# Substitutions in a minibinder against a Chryseobacterium DUF1573 domain-containing protein

Target sequence: MKKKEDGTTVDFGTLKKKNILSKNYSFKYINQMHDTLKVYGVLDGCDCTTSKVKEGLYSKNDTIIVETSYNPNKYKDKGLIVKQIFLVTNKTISKYDTIYPFTLKGIVE

Starting binder sequence: SLERRMKRWARRAKKLSRRQWERAARRLGRRIARQGVPLDEMIKQTKKLKKGASEKASSQLIFLYRQYALAKLALEAQ

This is the structural model for those sequences.
Amino acid sequence: MKKKEDGTTVDFGTLKKKNILSKNYSFKYINQMHDTLKVYGVLDGCDCTTSKVKEGLYSKNDTIIVETSYNPNKYKDKGLIVKQIFLVTNKTISKYDTIYPFTLKGIVE
Amino acid sequence: SLERRMKRWARRAKKLSRRQWERAARRLGRRIARQGVPLDEMIKQTKKLKKGASEKASSQLIFLYRQYALAKLALEAQ
């Protein structure tokens, strides 16, 4: 199951939601930009996730760790799930976005 | 207040077409940025309003934040 990962996607495989309230995941993204990034925080795409990041300055090659708690029971998630968490920095990822998306995906039974 | 303006926008956005609420988000985002609201205050308010919101409402609020952030960064680059 381990292959090439860019640190922005976590595939949790299959979750059976009986007997669980939430499950934790970790995104590890290495800042490969030439410039230092200022991280202001994270925004969860859905309140079924609660995510945290250490705010501050990240130099080139620093690791940005986003810790995410996912509650599959909040909206009775079932089947194929894609959730996004957005890293908020002072740099644009594209000319239209200052938010870098992290993806949590898998199947909930 | 910032919270009240964002709440009012969010209520209207639910009733608008995608093109309409995106346009409204750009207008409000630019206005908030021109008023000098700092990034950390805007992210705090966005998180507060997303609490308990539907997935659609959350996505709309994130889009508003993105428009504010782009406008603010453009102003600072001048």

All structures and binding effects here are computed, and only experiments could confirm them.

## p.Leu39Met + p.Ile43Phe

In binder helix 3, Leu39 touches target Tyr40, and Ile43 touches target Tyr40 and Val88. What happens with larger nonpolar residues?

Prediction: The mutant ranks better and becomes the baseline. Met39 adds target Asn90, while Phe43 also covers target Gly41, Val42 and Leu43. Broader packing along this strand probably helps, though the substitutions' shares are unresolved.

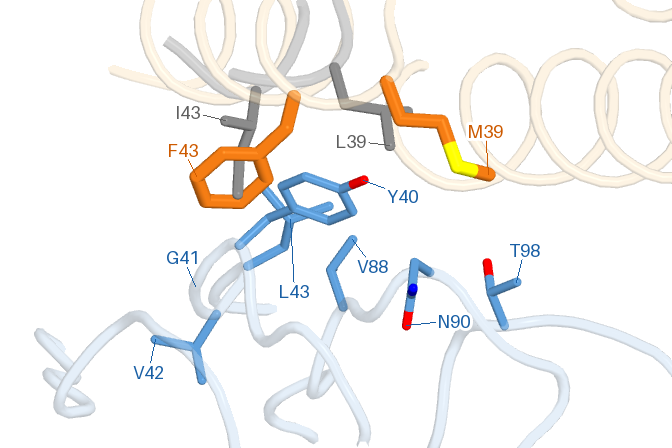
p.Leu39Met + p.Ile43Phe near target Tyr40, Leu43, Val88 and Asn90, with old side chains gray, new ones orange and target residues blue. These views use one predicted model apiece and draw its polar contacts as dashes; only those that persist from model to model count as bonds in the text.

## p.Phe43Ala

Binder Phe43 spans target Tyr40 through Leu43, plus Val88. Can a methyl group replace its ring?

Prediction: Computed binding goes down sharply, and the binder cannot be placed reliably. Alanine is probably too small to cover this patch.

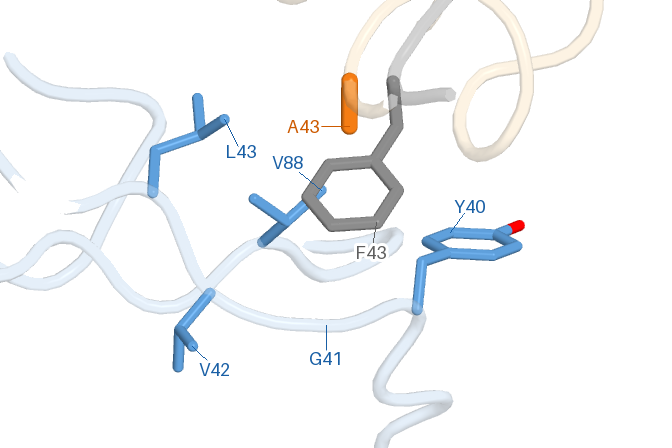
p.Phe43Ala beside target Tyr40 through Leu43 and Val88.

## p.Asp40Ser + p.Glu55Asp

Binder Asp40 contacts target Tyr40, and Glu55, in helix 4, contacts target Cys46. What does shortening both do?

Prediction: The pair is predicted to impair binding. Ser40 keeps its contact, but Asp55 sits near target Asp47, suggesting repulsion between like charges.

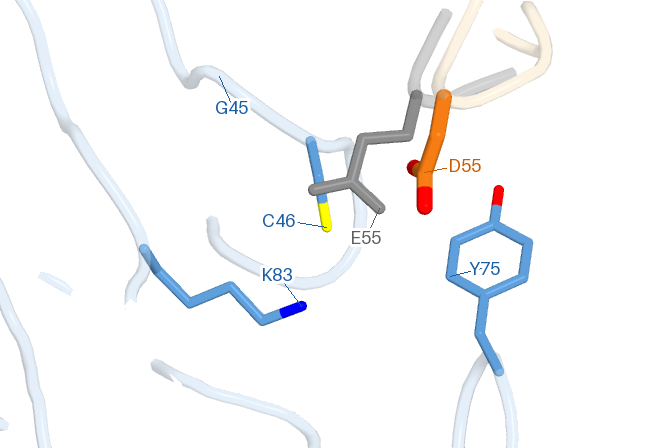
p.Glu55Asp with target Cys46, Tyr75 and Lys83.

## p.Phe43Ser

How does a small polar residue fare in place of binder Phe43, over target Tyr40 through Leu43 and Val88?

Prediction: The mutant ranks far worse, with no dependable binding arrangement. Like alanine, serine presumably lacks the necessary nonpolar bulk.

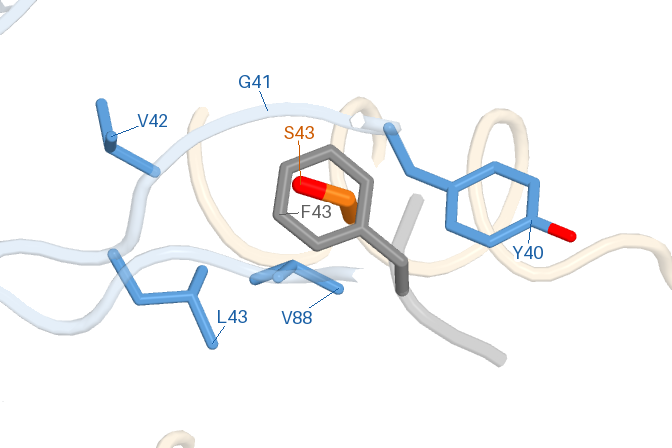
p.Phe43Ser beside target Tyr40 through Leu43 and Val88.

## p.Lys47Leu + p.Arg66Lys

Binder Lys47 lies against target Leu43. Arg66, in helix 4, touches target Ile99 and forms a salt bridge with Asp97. Do these replacements matter?

Prediction: They are predicted to be neutral, so the baseline stays. Both retain their packing, although the salt bridge disappears. Packing may matter more here than charge pairing.

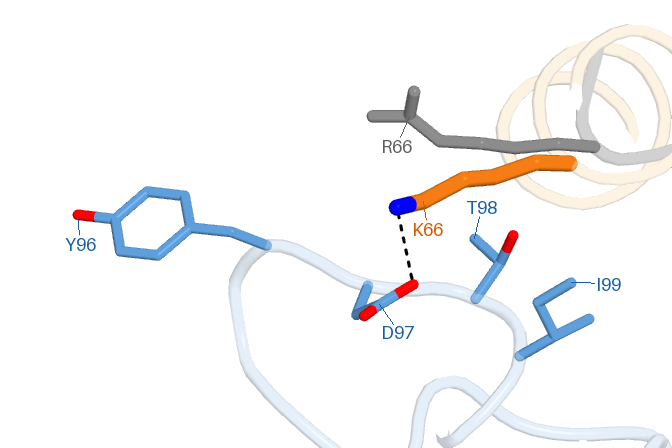
p.Arg66Lys with target Asp97 and Ile99.

## p.Thr46Leu + p.Arg66Gln

Binder Thr46 meets target Leu43, while Arg66 meets target Asp97 and Ile99. What follows from leucine and glutamine?

Prediction: The pair is predicted to destabilize the complex. Leu46 keeps its partner, but Gln66 leaves both of its own and only grazes target Phe86. That loss is a plausible cause, though neither substitution is tested alone.

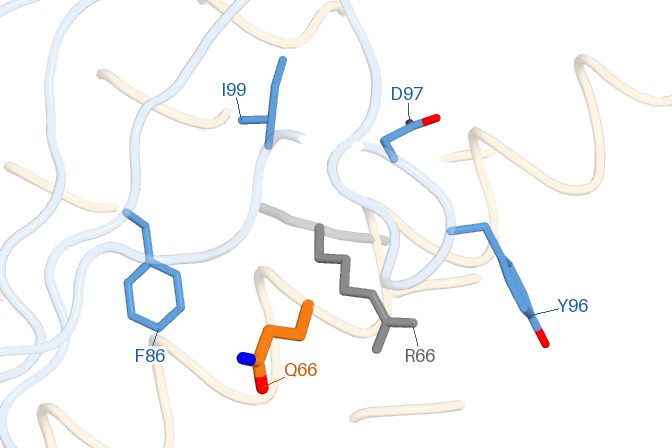
p.Arg66Gln with target Phe86, Asp97 and Ile99.

## p.Glu55Arg + p.Ser58Gln

In binder helix 4, Glu55 touches target Cys46, and Ser58 brushes target Asp44 and Gly45. What do a charge reversal and a longer polar residue bring?

Prediction: Computed binding is about unchanged, leaving the baseline in place. Arg55 moves to target Tyr75, and Gln58 hydrogen-bonds to target Asp47. These bonds may merely replace bonds to water.

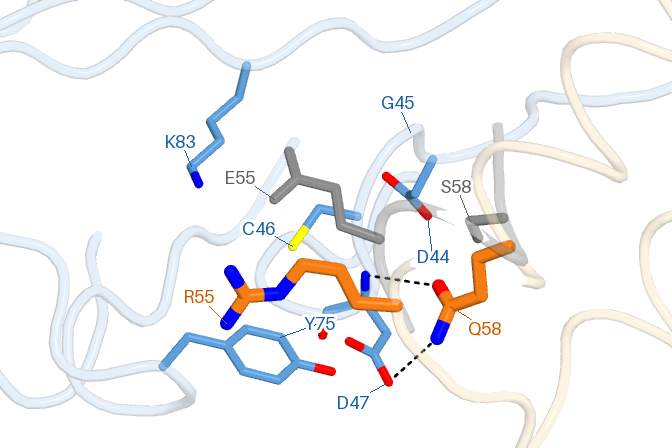
p.Glu55Arg + p.Ser58Gln with target Cys46, Asp47 and Tyr75.

## p.Lys47Gly + p.Ser59Tyr

Binder Lys47 rests on target Leu43, whereas Ser59 has no consistent partner. What if one loses its side chain and the other gains a ring?

Prediction: The mutant ranks far worse, and its placement is uncertain. Glycine may remove the packing that lysine and leucine supply and loosen helix 3, or tyrosine may crowd its surroundings.

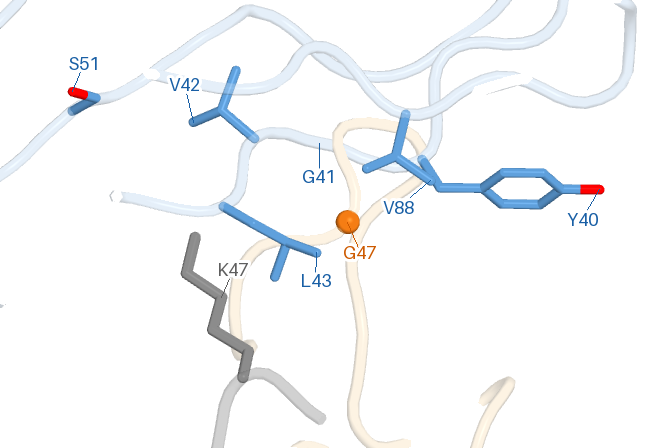
p.Lys47Gly laid onto the baseline's pose, near target Val42 and Leu43.

## p.Leu70Lys

Leu70, in binder helix 4, lightly touches target Tyr96 and Asp97. How does a positive charge fare here?

Prediction: The substitution is predicted to improve binding and joins the baseline. Lys70 only skims target Thr98, so contacts do not explain the gain. Lysine may suit an exposed position near an acidic residue.

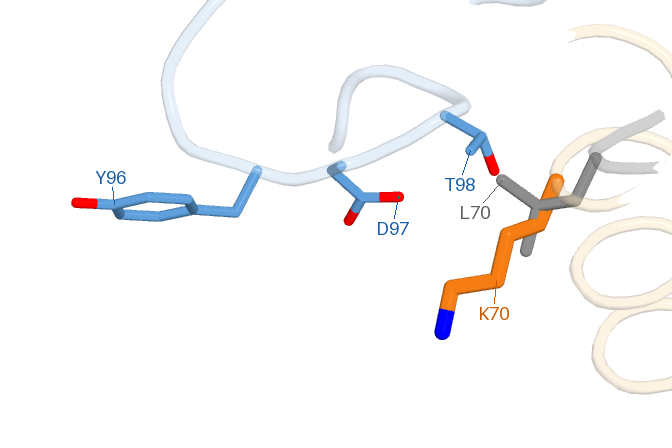
p.Leu70Lys with target Tyr96, Asp97 and Thr98.

## p.Phe43Met

Can a flexible nonpolar chain stand in for binder Phe43 against target Tyr40 through Leu43 and Val88?

Prediction: Computed binding goes down, though less than with alanine or serine. Met43 still follows the strand but misses target Val88. Since the original isoleucine reaches Val88 yet covers less of the strand, phenylalanine's advantage is probably doing both.

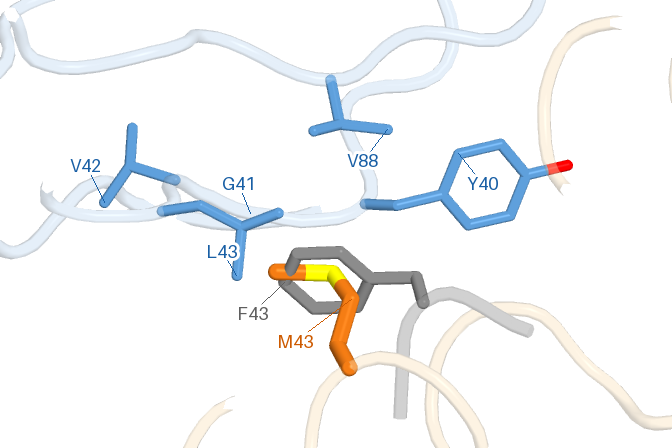
p.Phe43Met beside target Tyr40 through Leu43 and Val88.

## p.Met39Ser + p.Ser58Asn

Binder Met39 contacts target Tyr40, and Ser58 lies at the edge of target Asp44 and Gly45. What do serine and asparagine change?

Prediction: The pair is predicted to be deleterious. Ser39 still meets target Tyr40, Asn58 grazes target Gly45 and Asp47, and binder Tyr65 loses target Ile99. Reduced nonpolar packing may be responsible.

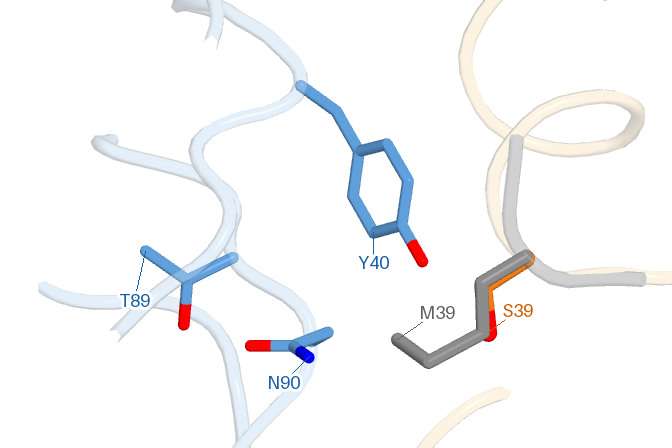
p.Met39Ser with target Tyr40, Thr89 and Asn90.

## p.Ile62Gln + p.Arg66Tyr

In binder helix 4, Ile62 sits against target Leu43 and Phe86, while Arg66 engages target Asp97 and Ile99. Do an amide and an aromatic ring suit these sites?

Prediction: They are predicted to destabilize the complex greatly, leaving no trustworthy pose. A polar Gln62 between hydrophobic partners is a likely cost, but Tyr66 could contribute too.

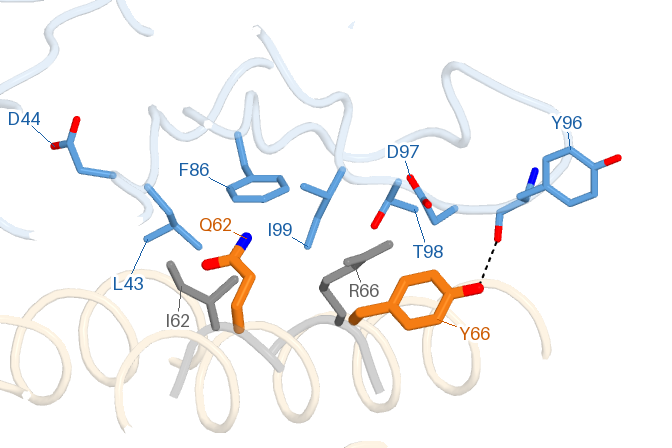
p.Ile62Gln + p.Arg66Tyr with target Leu43, Phe86, Asp97 and Ile99.

## p.Glu22Lys + p.Ala69Gly

Glu22, in binder helix 2, has no lasting target contact, while Ala69, in helix 4, touches target Thr98. What comes of reversing a charge and removing a methyl group?

Prediction: The mutant ranks far better and becomes the baseline. Lys22 remains without a partner, and Gly69 lightly meets target Asp97 and Thr98. Binder Met39 gains target Thr98 and Leu73 gains target Asp97, while Arg66 loses its salt bridge. Glycine may let this loop settle closer, but an indirect effect of Lys22 is also possible.

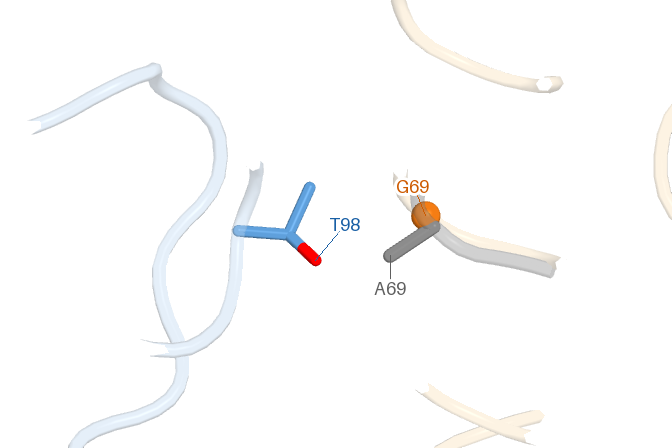
p.Ala69Gly beside target Thr98.

## p.Met6Leu + p.Lys50Ile

Met6, in binder helix 1, has no regular partner. Lys50, in helix 3, touches target Leu43 and hydrogen-bonds to the Asp44 backbone. How do branched nonpolar residues compare?

Prediction: The mutant ranks about level and is not kept. Leu6 makes no steady contact, and Ile50 retains the packing without the hydrogen bond. A new salt bridge from binder Glu55 to target Lys83 may compensate.

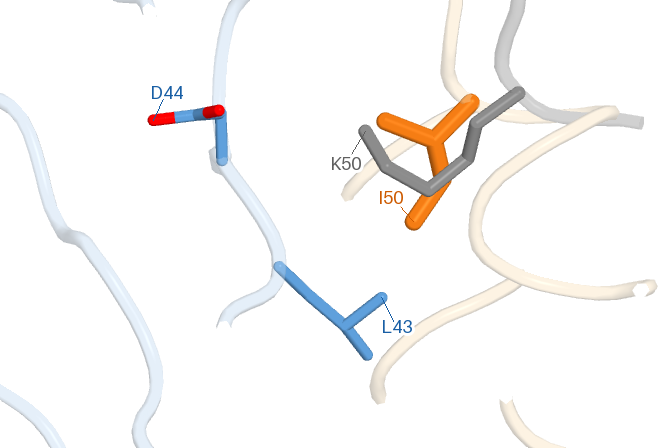
p.Lys50Ile with target Leu43 and Asp44.

## p.Ala53Leu

Ala53, in the loop between binder helices 3 and 4, brushes target Asp47. Does extra bulk matter?

Prediction: It is predicted to be neutral, and the baseline stands. Leu53 makes the same faint contact and probably faces mostly solvent.

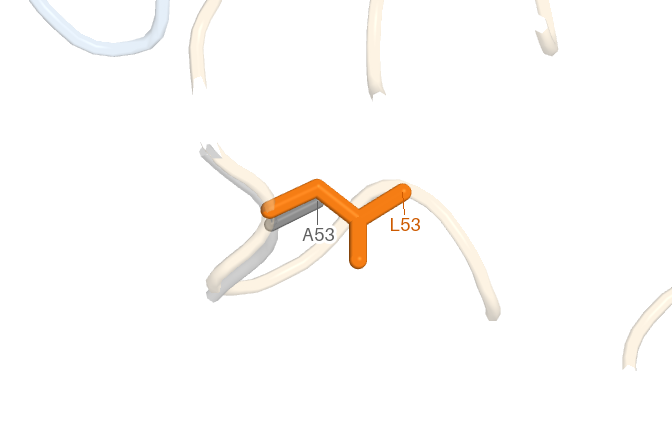
p.Ala53Leu, with no target residue close enough to be drawn.

## p.Thr46Ile + p.Tyr65Gln

Binder Thr46 contacts target Leu43, and Tyr65, in helix 4, contacts target Val88 and Ile99. What if the first becomes nonpolar and the second loses its ring?

Prediction: Computed binding holds roughly steady, and neither substitution is carried forward. Both keep their partners, with Gln65 adding target Leu43. The ring may be dispensable, unless Ile46 offsets its loss.

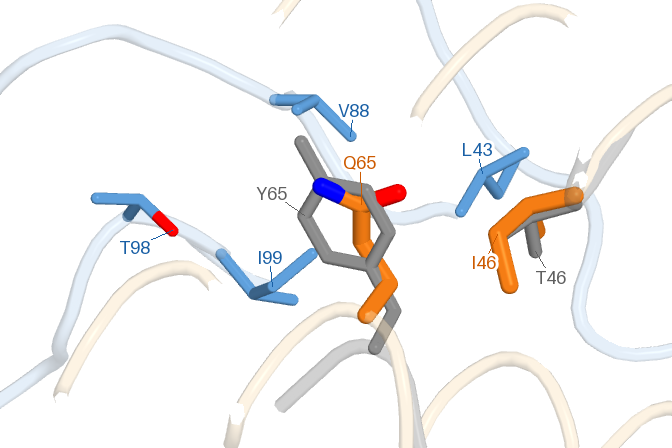
p.Thr46Ile + p.Tyr65Gln with target Leu43, Val88 and Ile99.

## The resulting design

The best design carries p.Glu22Lys + p.Leu39Met + p.Ile43Phe + p.Ala69Gly + p.Leu70Lys. It ranks far better than the start, and its interface is modelled with confidence.

Final binder sequence: SLERRMKRWARRAKKLSRRQWKRAARRLGRRIARQGVPMDEMFKQTKKLKKGASEKASSQLIFLYRQYGKAKLALEAQ

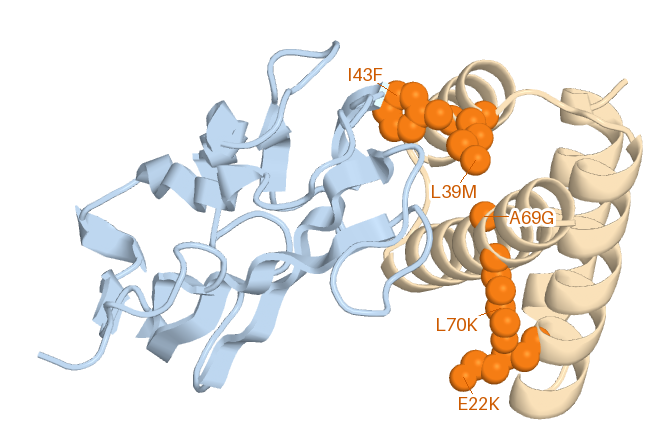
The whole final complex, with the target pale blue, the binder pale orange and side chains that differ from the start as orange spheres.

## What this target wants from a binder

The predictions favor nonpolar coverage of target Tyr40, Leu43, Phe86, Val88 and Ile99 by binder helices 3 and 4. The clearest preference is phenylalanine at binder position 43, where methionine is predicted to impair binding and small residues far more so. Paired substitutions also support methionine at 39, hydrophobic Ile62, and side chains at 46, 47, 50 and 65 that reach target Leu43 or Val88.

Near target Asp97 and Thr98, the predictions favor a long basic residue at binder position 66, lysine at 70, and glycine at 69 together with Lys22.

They argue against shrinking Phe43 and, more tentatively, against glycine at 47, a polar residue at 62, or an acid close to target Asp47. Extra hydrogen bonds or bulk at the interface edge bring no clear predicted gain.